The binder covers a largely helical surface of proteasome assembly chaperone 3 from Archaea, where exposed leucines and methionines lie among charged side chains and two short stretches of loop complete the site. The binder is a nanobody, and both chains are numbered sequentially, without an antibody numbering scheme. Nothing here has been measured: structures and outcomes alike are computed predictions.

Target sequence: MISRIGYTKKTVTVNHRDFLVQIVPYDNGNFISISEGKERIGTLVVSISSGGRVSTAAVIPSKSDTLFLKMVSERVASTINGICIFSLNIEKDLDLDSMKVLMNELMEIIKQ

Starting nanobody: QVQLQESGGGLVQPGGSLRLSCAASGFTDGFYVMSWVRQAPGEGREWVSSIFIQSGSTYYADSVKGRFTIARDNVKNTLYLLMDSLKSDDTAVYYCARLDFSEDDYLVAYWGQGTQVTVSS

Predicted starting complex, target first:
Amino acid sequence: MISRIGYTKKTVTVNHRDFLVQIVPYDNGNFISISEGKERIGTLVVSISSGGRVSTAAVIPSKSDTLFLKMVSERVASTINGICIFSLNIEKDLDLDSMKVLMNELMEIIKQ
Amino acid sequence: QVQLQESGGGLVQPGGSLRLSCAASGFTDGFYVMSWVRQAPGEGREWVSSIFIQSGSTYYADSVKGRFTIARDNVKNTLYLLMDSLKSDDTAVYYCARLDFSEDDYLVAYWGQGTQVTVSS
Repeated sequence: MISRIGYTKKTVTVNHRDFLVQIVPYDNGNFISISEGKERIGTLVVSISSGGRVSTAAVIPSKSDTLFLKMVSERVASTINGICIFSLNIEKDLDLDSMKVLMNELMEIIKQ
Repeated sequence: QVQLQESGGGLVQPGGSLRLSCAASGFTDGFYVMSWVRQAPGEGREWVSSIFIQSGSTYYADSVKGRFTIARDNVKNTLYLLMDSLKSDDTAVYYCARLDFSEDDYLVAYWGQGTQVTVSS
């Protein structure tokens, strides 16, 4: 993994699936993209944490419920007490093991 | 320590109903997710439903949406899965799982022992 001035781009492989993780930090937040296959903006949510409360809005909705989308967006916003913009473009749902691997990679980068 | 114990499984006819319970101990409040995950014979684990404890938001796999309801009693720290309109494809061992963050912000999973649900004529 090579991180360049305030930007991270990393491929994470789990269960024979490759995910491109991109993170752009800001003073008050993070813009996070996870894509599988083509680099596309997918389902997009924004979470904001202020005063210990987290609010989430869907900007590009999905017909499927996506637990991982909500977990990432709200946890990151809460951890930094700020804004998380999260785009997720995956080919099929994540199992719990894949969620754990991806989430832990994200948190390790963000908490640097 | 977080401990999870499922109960309420059994044999039921197609179209029937069943309620699963998961008694949890160790944690009371926080930013974590409780989930039901099932595993049919010879298959991998399949996510069924989740609830965010802090917000109460619920999530369902497409295969069970409209038929299953996840609920939690926050006082008793007990998770429920209400299963209606059961089908043979719902036959599986059902596990309760807690997805939580450690003090170091790593996502960890705690699993119960599982309870068998069998849907058969």

At the start, the nanobody's CDR2 lies over target Leu67, Lys70 and Met71. CDR3 reaches target Met71, Arg75 and the helix from Lys100 to Lys111, while framework residues Val37 and Trp111 rest against target Leu96. Each variant is made from the best design so far, the incumbent, and its change is carried forward only if it improves on that design.

Q54E alters a CDR2 glutamine that has no steady contact with the target. The predicted interface is about as good as that of the incumbent, here the starting design. The glutamate finds no regular partner either, which probably explains why the added charge makes so little difference.

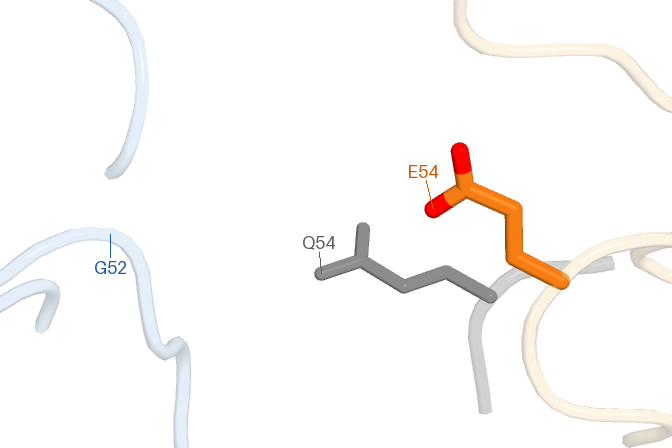
Q54E near target Gly52, with the old side chain in gray, the new one in orange and the target in blue. The close-ups each come from a single predicted structure, whose polar contacts are dashed; a bond that most other predictions lack is treated as absent in the text.

Y106N replaces a CDR3 tyrosine that lies against target Asn104 and hydrogen-bonds to Glu108. In the prediction, this variant performs worse than the incumbent. It cannot be placed on the target with confidence, so its contacts are unknown; asparagine may be a poor match for this spot on the helix.

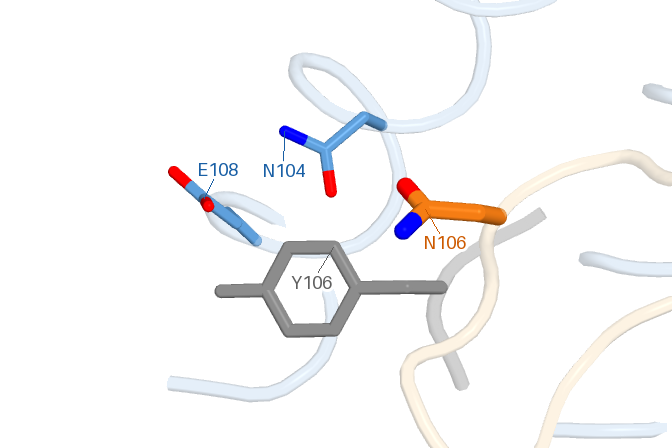
Y106N with target Asn104 and Glu108.

Y59D changes a CDR2 tyrosine that spreads over target Asp65, Leu67 and Lys70. With this change, contact with the target is expected to weaken. No reliable pose emerges, but the change plausibly both uncovers the leucine and brings a negative charge close to that of Asp65.

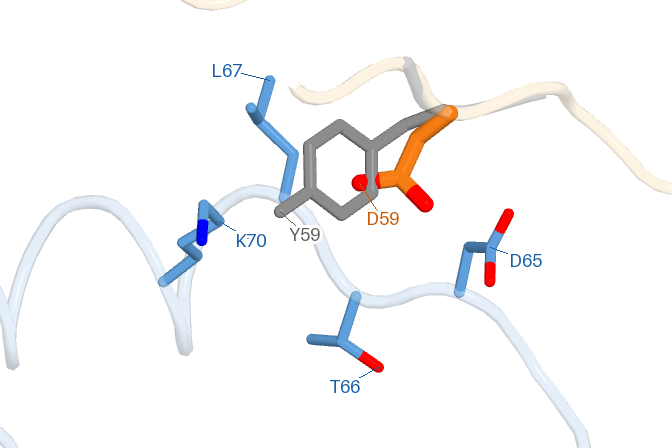
Y59D laid onto the earlier design's pose, with target Asp65, Thr66, Leu67 and Lys70.

F52V exchanges the CDR2 phenylalanine that touches target Leu67, Lys70 and Met71. The modelled interface is poorer than the incumbent's. The position of the nanobody becomes uncertain, leaving it unclear whether the cost comes from losing the ring or from introducing valine, which branches close to the backbone.

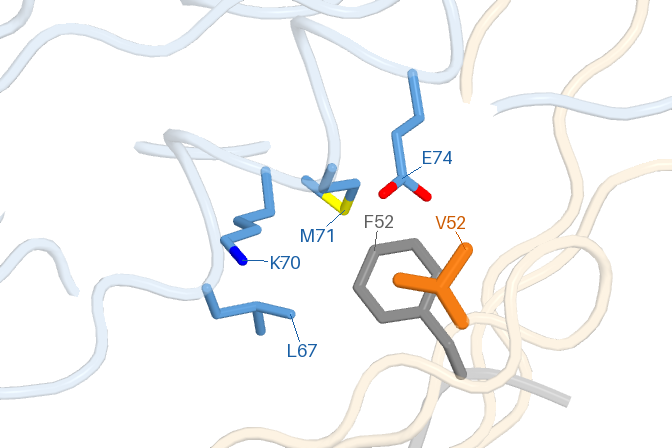
F52V with target Leu67, Lys70, Met71 and Glu74.

D105E lengthens a CDR3 aspartate that forms salt bridges with target Arg75 and Lys111. The variant is predicted to fare worse than the incumbent. Its contacts cannot be read reliably, but since the charge is conserved, geometry is the likely cause: one more methylene may carry the carboxylate out of register with its partners.

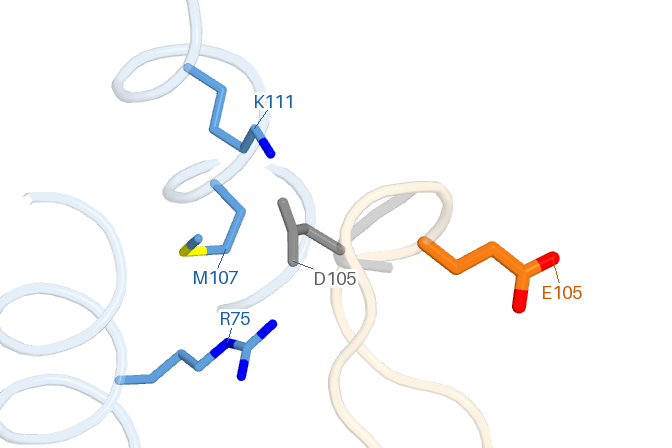
D105E laid onto the earlier design's pose, with target Arg75, Met107 and Lys111.

L107Q replaces a CDR3 leucine that sits among target Met71, Lys100 and Met103 while its backbone hydrogen-bonds to Asn104. Binding is predicted to weaken. The variant has no well-defined pose, perhaps because an amide between methionines would give up water without gaining good hydrogen bonds in return.

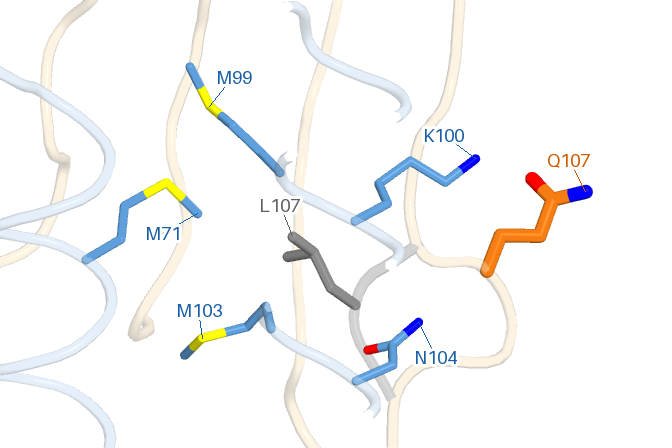
L107Q laid onto the earlier design's pose, with target Met71, Met99, Lys100, Met103 and Asn104.

A109I enlarges a CDR3 alanine that only grazes target Lys100. The computed interface is far better than the incumbent's, and the variant takes its place. Ile109 presses against target Leu96 and Lys100, and binder Trp47 takes over from Val33 in touching target Leu67. Isoleucine probably fills space that alanine leaves empty, meeting both the leucine and the hydrocarbon stem of the lysine, which is nonpolar despite the charge at its tip.

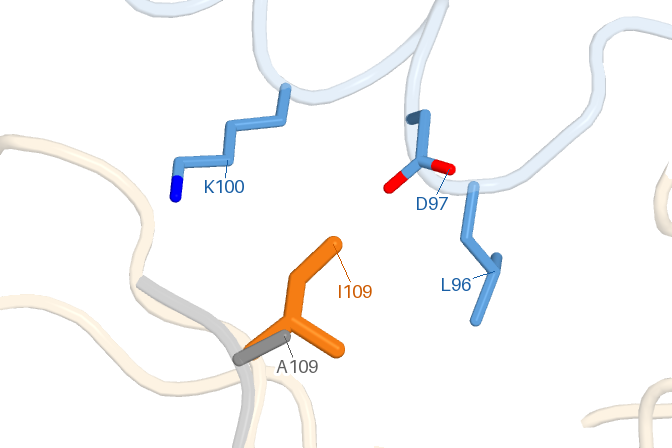
A109I with target Leu96, Asp97 and Lys100.

I109N substitutes asparagine for that isoleucine, which now touches target Leu96 and Lys100. In the prediction, the variant performs far worse than the incumbent. No trustworthy pose results. The two side chains are broadly similar in length, which suggests that nonpolar character matters here as well as reach.

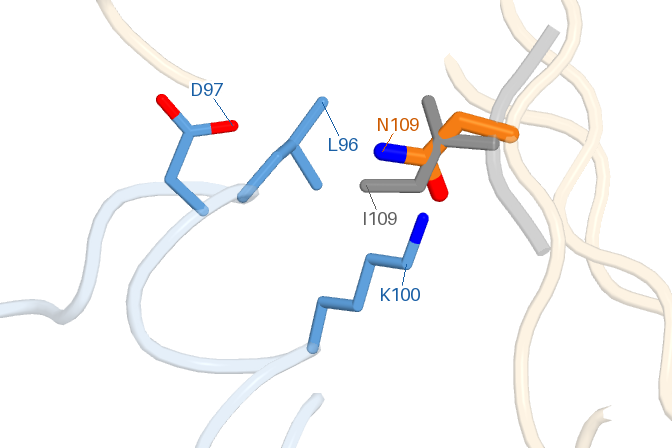
I109N with target Leu96, Asp97 and Lys100.

A97W changes an alanine at the base of CDR3 that lightly brushes target Leu96. Contact with the target is expected to weaken greatly. The complex is too uncertain to inspect, but an indole may well be too large for a spot where binder Val37, Ile109 and Trp111 already surround the leucine.

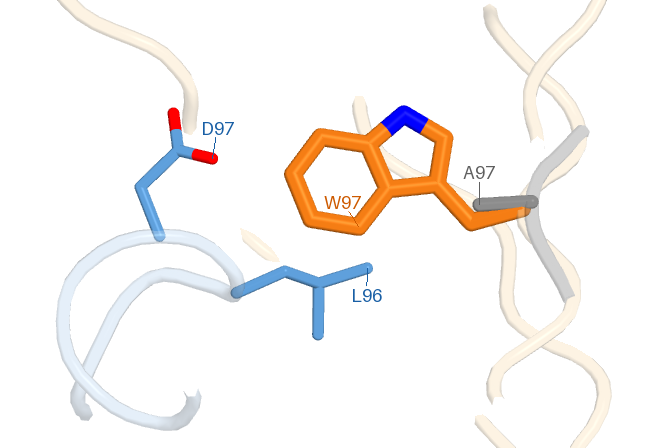
A97W laid onto the earlier design's pose, with target Leu96 and Asp97.

A97G removes the methyl group of the same alanine beside target Leu96. The predicted interface is worse than the incumbent's. Gly97 makes no steady contact, although binder Trp47 now reaches that leucine. Together with the tryptophan result, this suggests a space suited to a methyl group; glycine may also loosen the base of the loop.

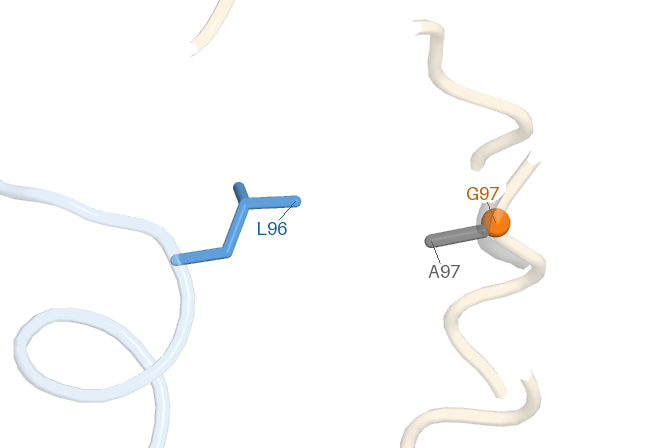
A97G with target Leu96.

D104E extends a CDR3 aspartate whose backbone hydrogen-bonds to target Lys111. The variant is computed to be on par with the incumbent. Glu104 keeps the bond, and neighboring Asp105 gains contact with target Met107. An interaction made through the main chain is presumably indifferent to a little extra side-chain length.

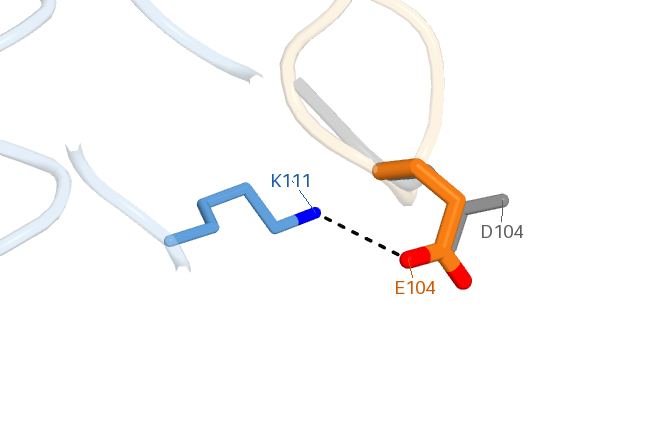
D104E with target Lys111.

S57D replaces a CDR2 serine that, in the incumbent, makes only glancing contact with target Lys70. Binding is predicted to strengthen, and A109I/S57D becomes the incumbent. Asp57 forms a salt bridge with the lysine, while binder Asp105 settles against target Thr79 and Met107. The gain most likely comes from turning a marginal contact into a pairing of opposite charges.

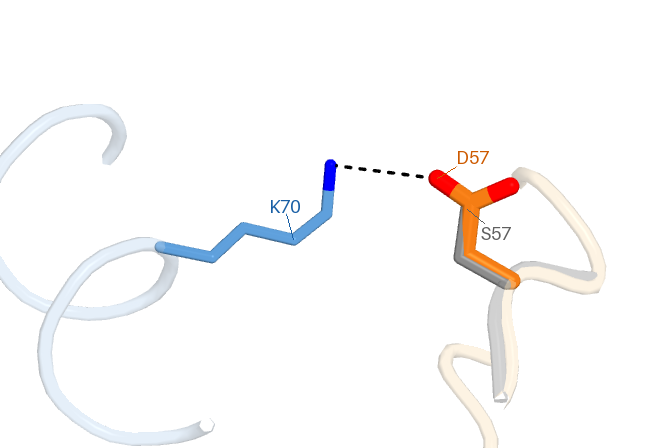
S57D with target Lys70.

Y106T changes the CDR3 tyrosine that now lies on target Asn104 and Met107 and hydrogen-bonds to Glu108. The modelled interface is about equal to the incumbent's. Thr106 scarcely reaches target Asn104, while binder Asp57 and Asp105 add packing against their lysine partners. The ring and its hydrogen bond thus seem dispensable in this design. The contacts do not explain why asparagine fares worse, and both the replacement and the background differ between the two variants.

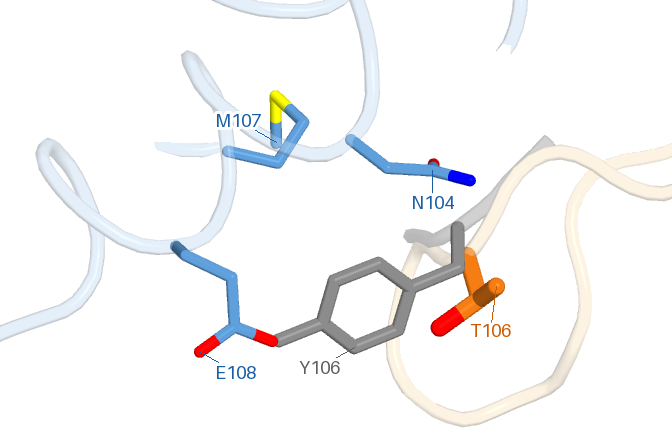
Y106T with target Asn104, Met107 and Glu108.

L107W puts tryptophan in place of the leucine among target Met71, Lys100 and Met103. The variant is predicted to perform far worse than the incumbent. Trp107 retains both methionines and the backbone bond to target Asn104 but loses Lys100. Binder Asp105 leaves target Thr79 and Met107, and binder Phe31 meets target Glu74 and Arg75. The bulky ring appears to displace the loop, so being nonpolar is probably not enough.

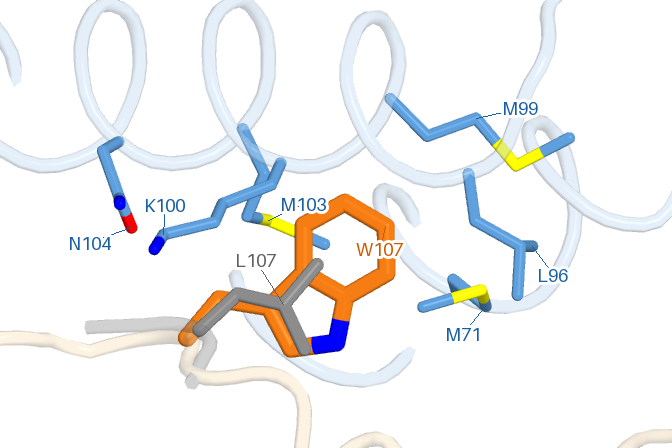
L107W with target Met71, Leu96, Met99, Lys100, Met103 and Asn104.

Y32A shortens a CDR1 tyrosine that touches target Met71. Predicted binding stays about the same. Ala32 has no steady contact, but binder Phe52, Leu99 and Leu107 also cover the methionine, which may make the tyrosine redundant.

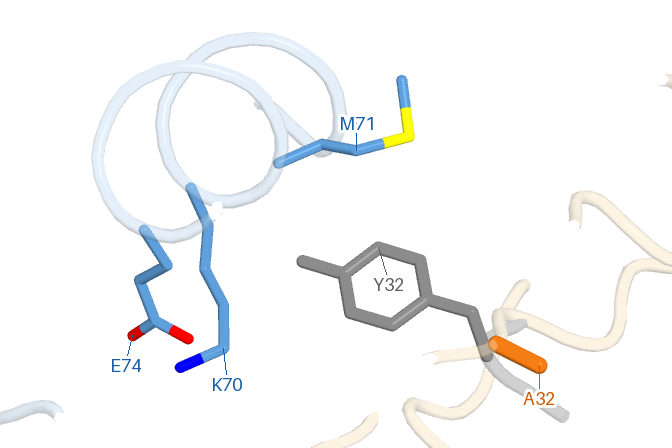
Y32A with target Lys70, Met71 and Glu74.

L99A shortens a CDR3 leucine that spans target Met71 and Leu96. The computed interface is worse than the incumbent's. Ala99 holds neither residue, and no new contact compensates. The change probably opens a gap in the nonpolar packing that links these two parts of the site.

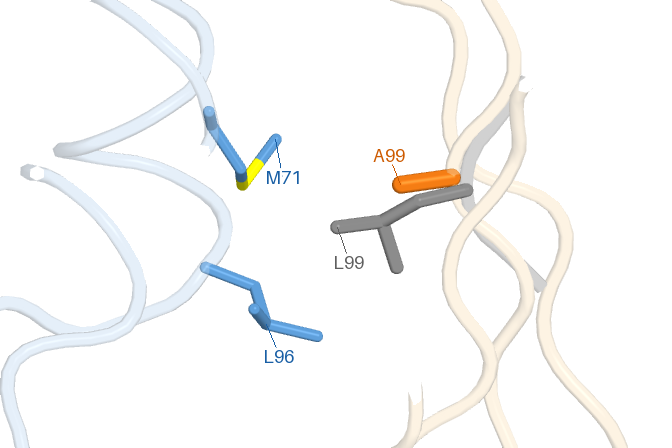
L99A with target Met71 and Leu96.

F52S puts serine in place of the CDR2 phenylalanine on target Leu67, Lys70 and Met71. In the prediction, the variant roughly matches the incumbent. Ser52 has no steady partner, and binder Trp47, Tyr59 and Leu99 lose contact with target Leu67, Lys70 and Met71, respectively. However, binder Val33 now covers target Leu67, and binder Phe101 reaches target Met71. This repacking may offset the missing ring; the poorer result with valine could reflect either its shape or the absence of A109I/S57D in that variant.

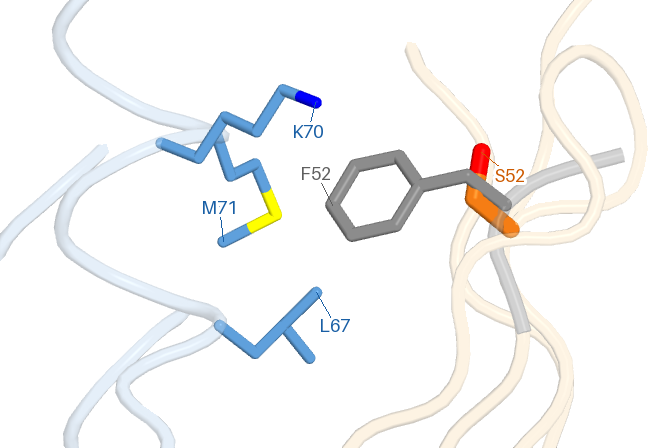
F52S with target Leu67, Lys70 and Met71.

L107Q is now made in the A109I/S57D background, where the leucine still touches target Met71, Lys100 and Met103. Contact with the target is expected to weaken sharply. Again no dependable pose is found, which suggests that gains elsewhere cannot pay for a polar amide in this nonpolar patch.

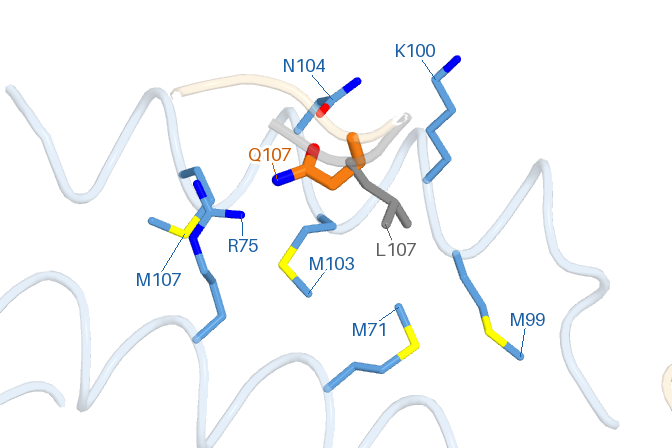
L107Q with target Met71, Arg75, Met99, Lys100, Met103, Asn104 and Met107.

L107T replaces the same leucine, with the same neighbors, by threonine. The predicted interface is worse than the incumbent's. Thr107 keeps the backbone bond to target Asn104 and adds a hydrogen bond to Arg75, but the leucine's packing is gone. Binder Asp105 loses its salt bridge to that arginine, and binder Phe101 and Asp104 lose their contacts with target Met103 and Lys111, respectively. The new hydrogen bond seems a poor trade for nonpolar packing and a well-seated loop.

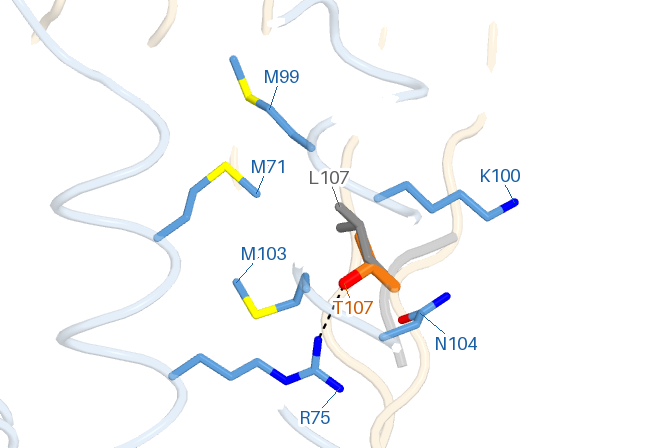
L107T with target Met71, Arg75, Met99, Lys100, Met103 and Asn104.

The best design overall is A109I/S57D, whose interface is modelled with confidence and is predicted to be far better than that of the starting nanobody.

Final sequence: QVQLQESGGGLVQPGGSLRLSCAASGFTDGFYVMSWVRQAPGEGREWVSSIFIQSGDTYYADSVKGRFTIARDNVKNTLYLLMDSLKSDDTAVYYCARLDFSEDDYLVIYWGQGTQVTVSS

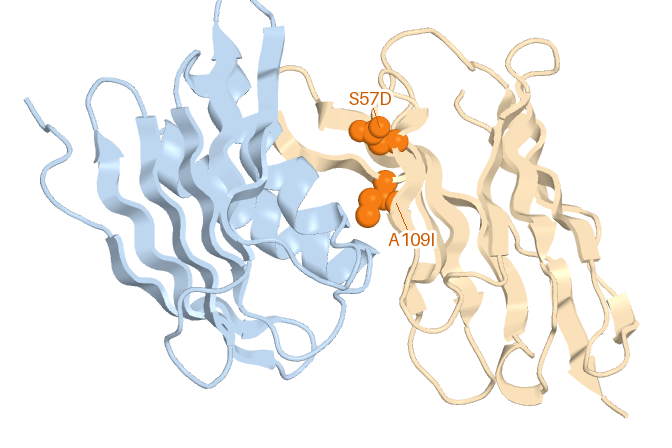
The final complex, with the target in pale blue, the binder in pale orange and the changed binder side chains, Asp57 and Ile109, as orange spheres.

The predictions favor a binder that covers target Met71, Leu96, Met103 and the stem of Lys100 with medium-sized aliphatic side chains. Binder Leu99, Leu107 and Ile109 appear to carry this part of the interface, with the isoleucine supplying the largest gain. Fit matters along with chemistry: alanine is preferred at binder position 97 but seems too small at 99 and 109.

Around this core, the predictions favor acidic side chains within reach of the target's basic ones, with binder Asp57 facing target Lys70 and binder Asp105 between target Arg75 and Lys111. They also favor keeping binder Tyr59 over target Asp65 and Leu67. Binder positions 32, 54 and 104 tolerate the replacements tried, and the improved design accepts serine at 52 or threonine at 106, although valine and asparagine, respectively, set the starting design back. The changes to avoid in the binder are polar residues at 107 or 109, tryptophan at 97 or 107, truncation at 97 or 99, a longer acid at 105 and an aspartate at 59.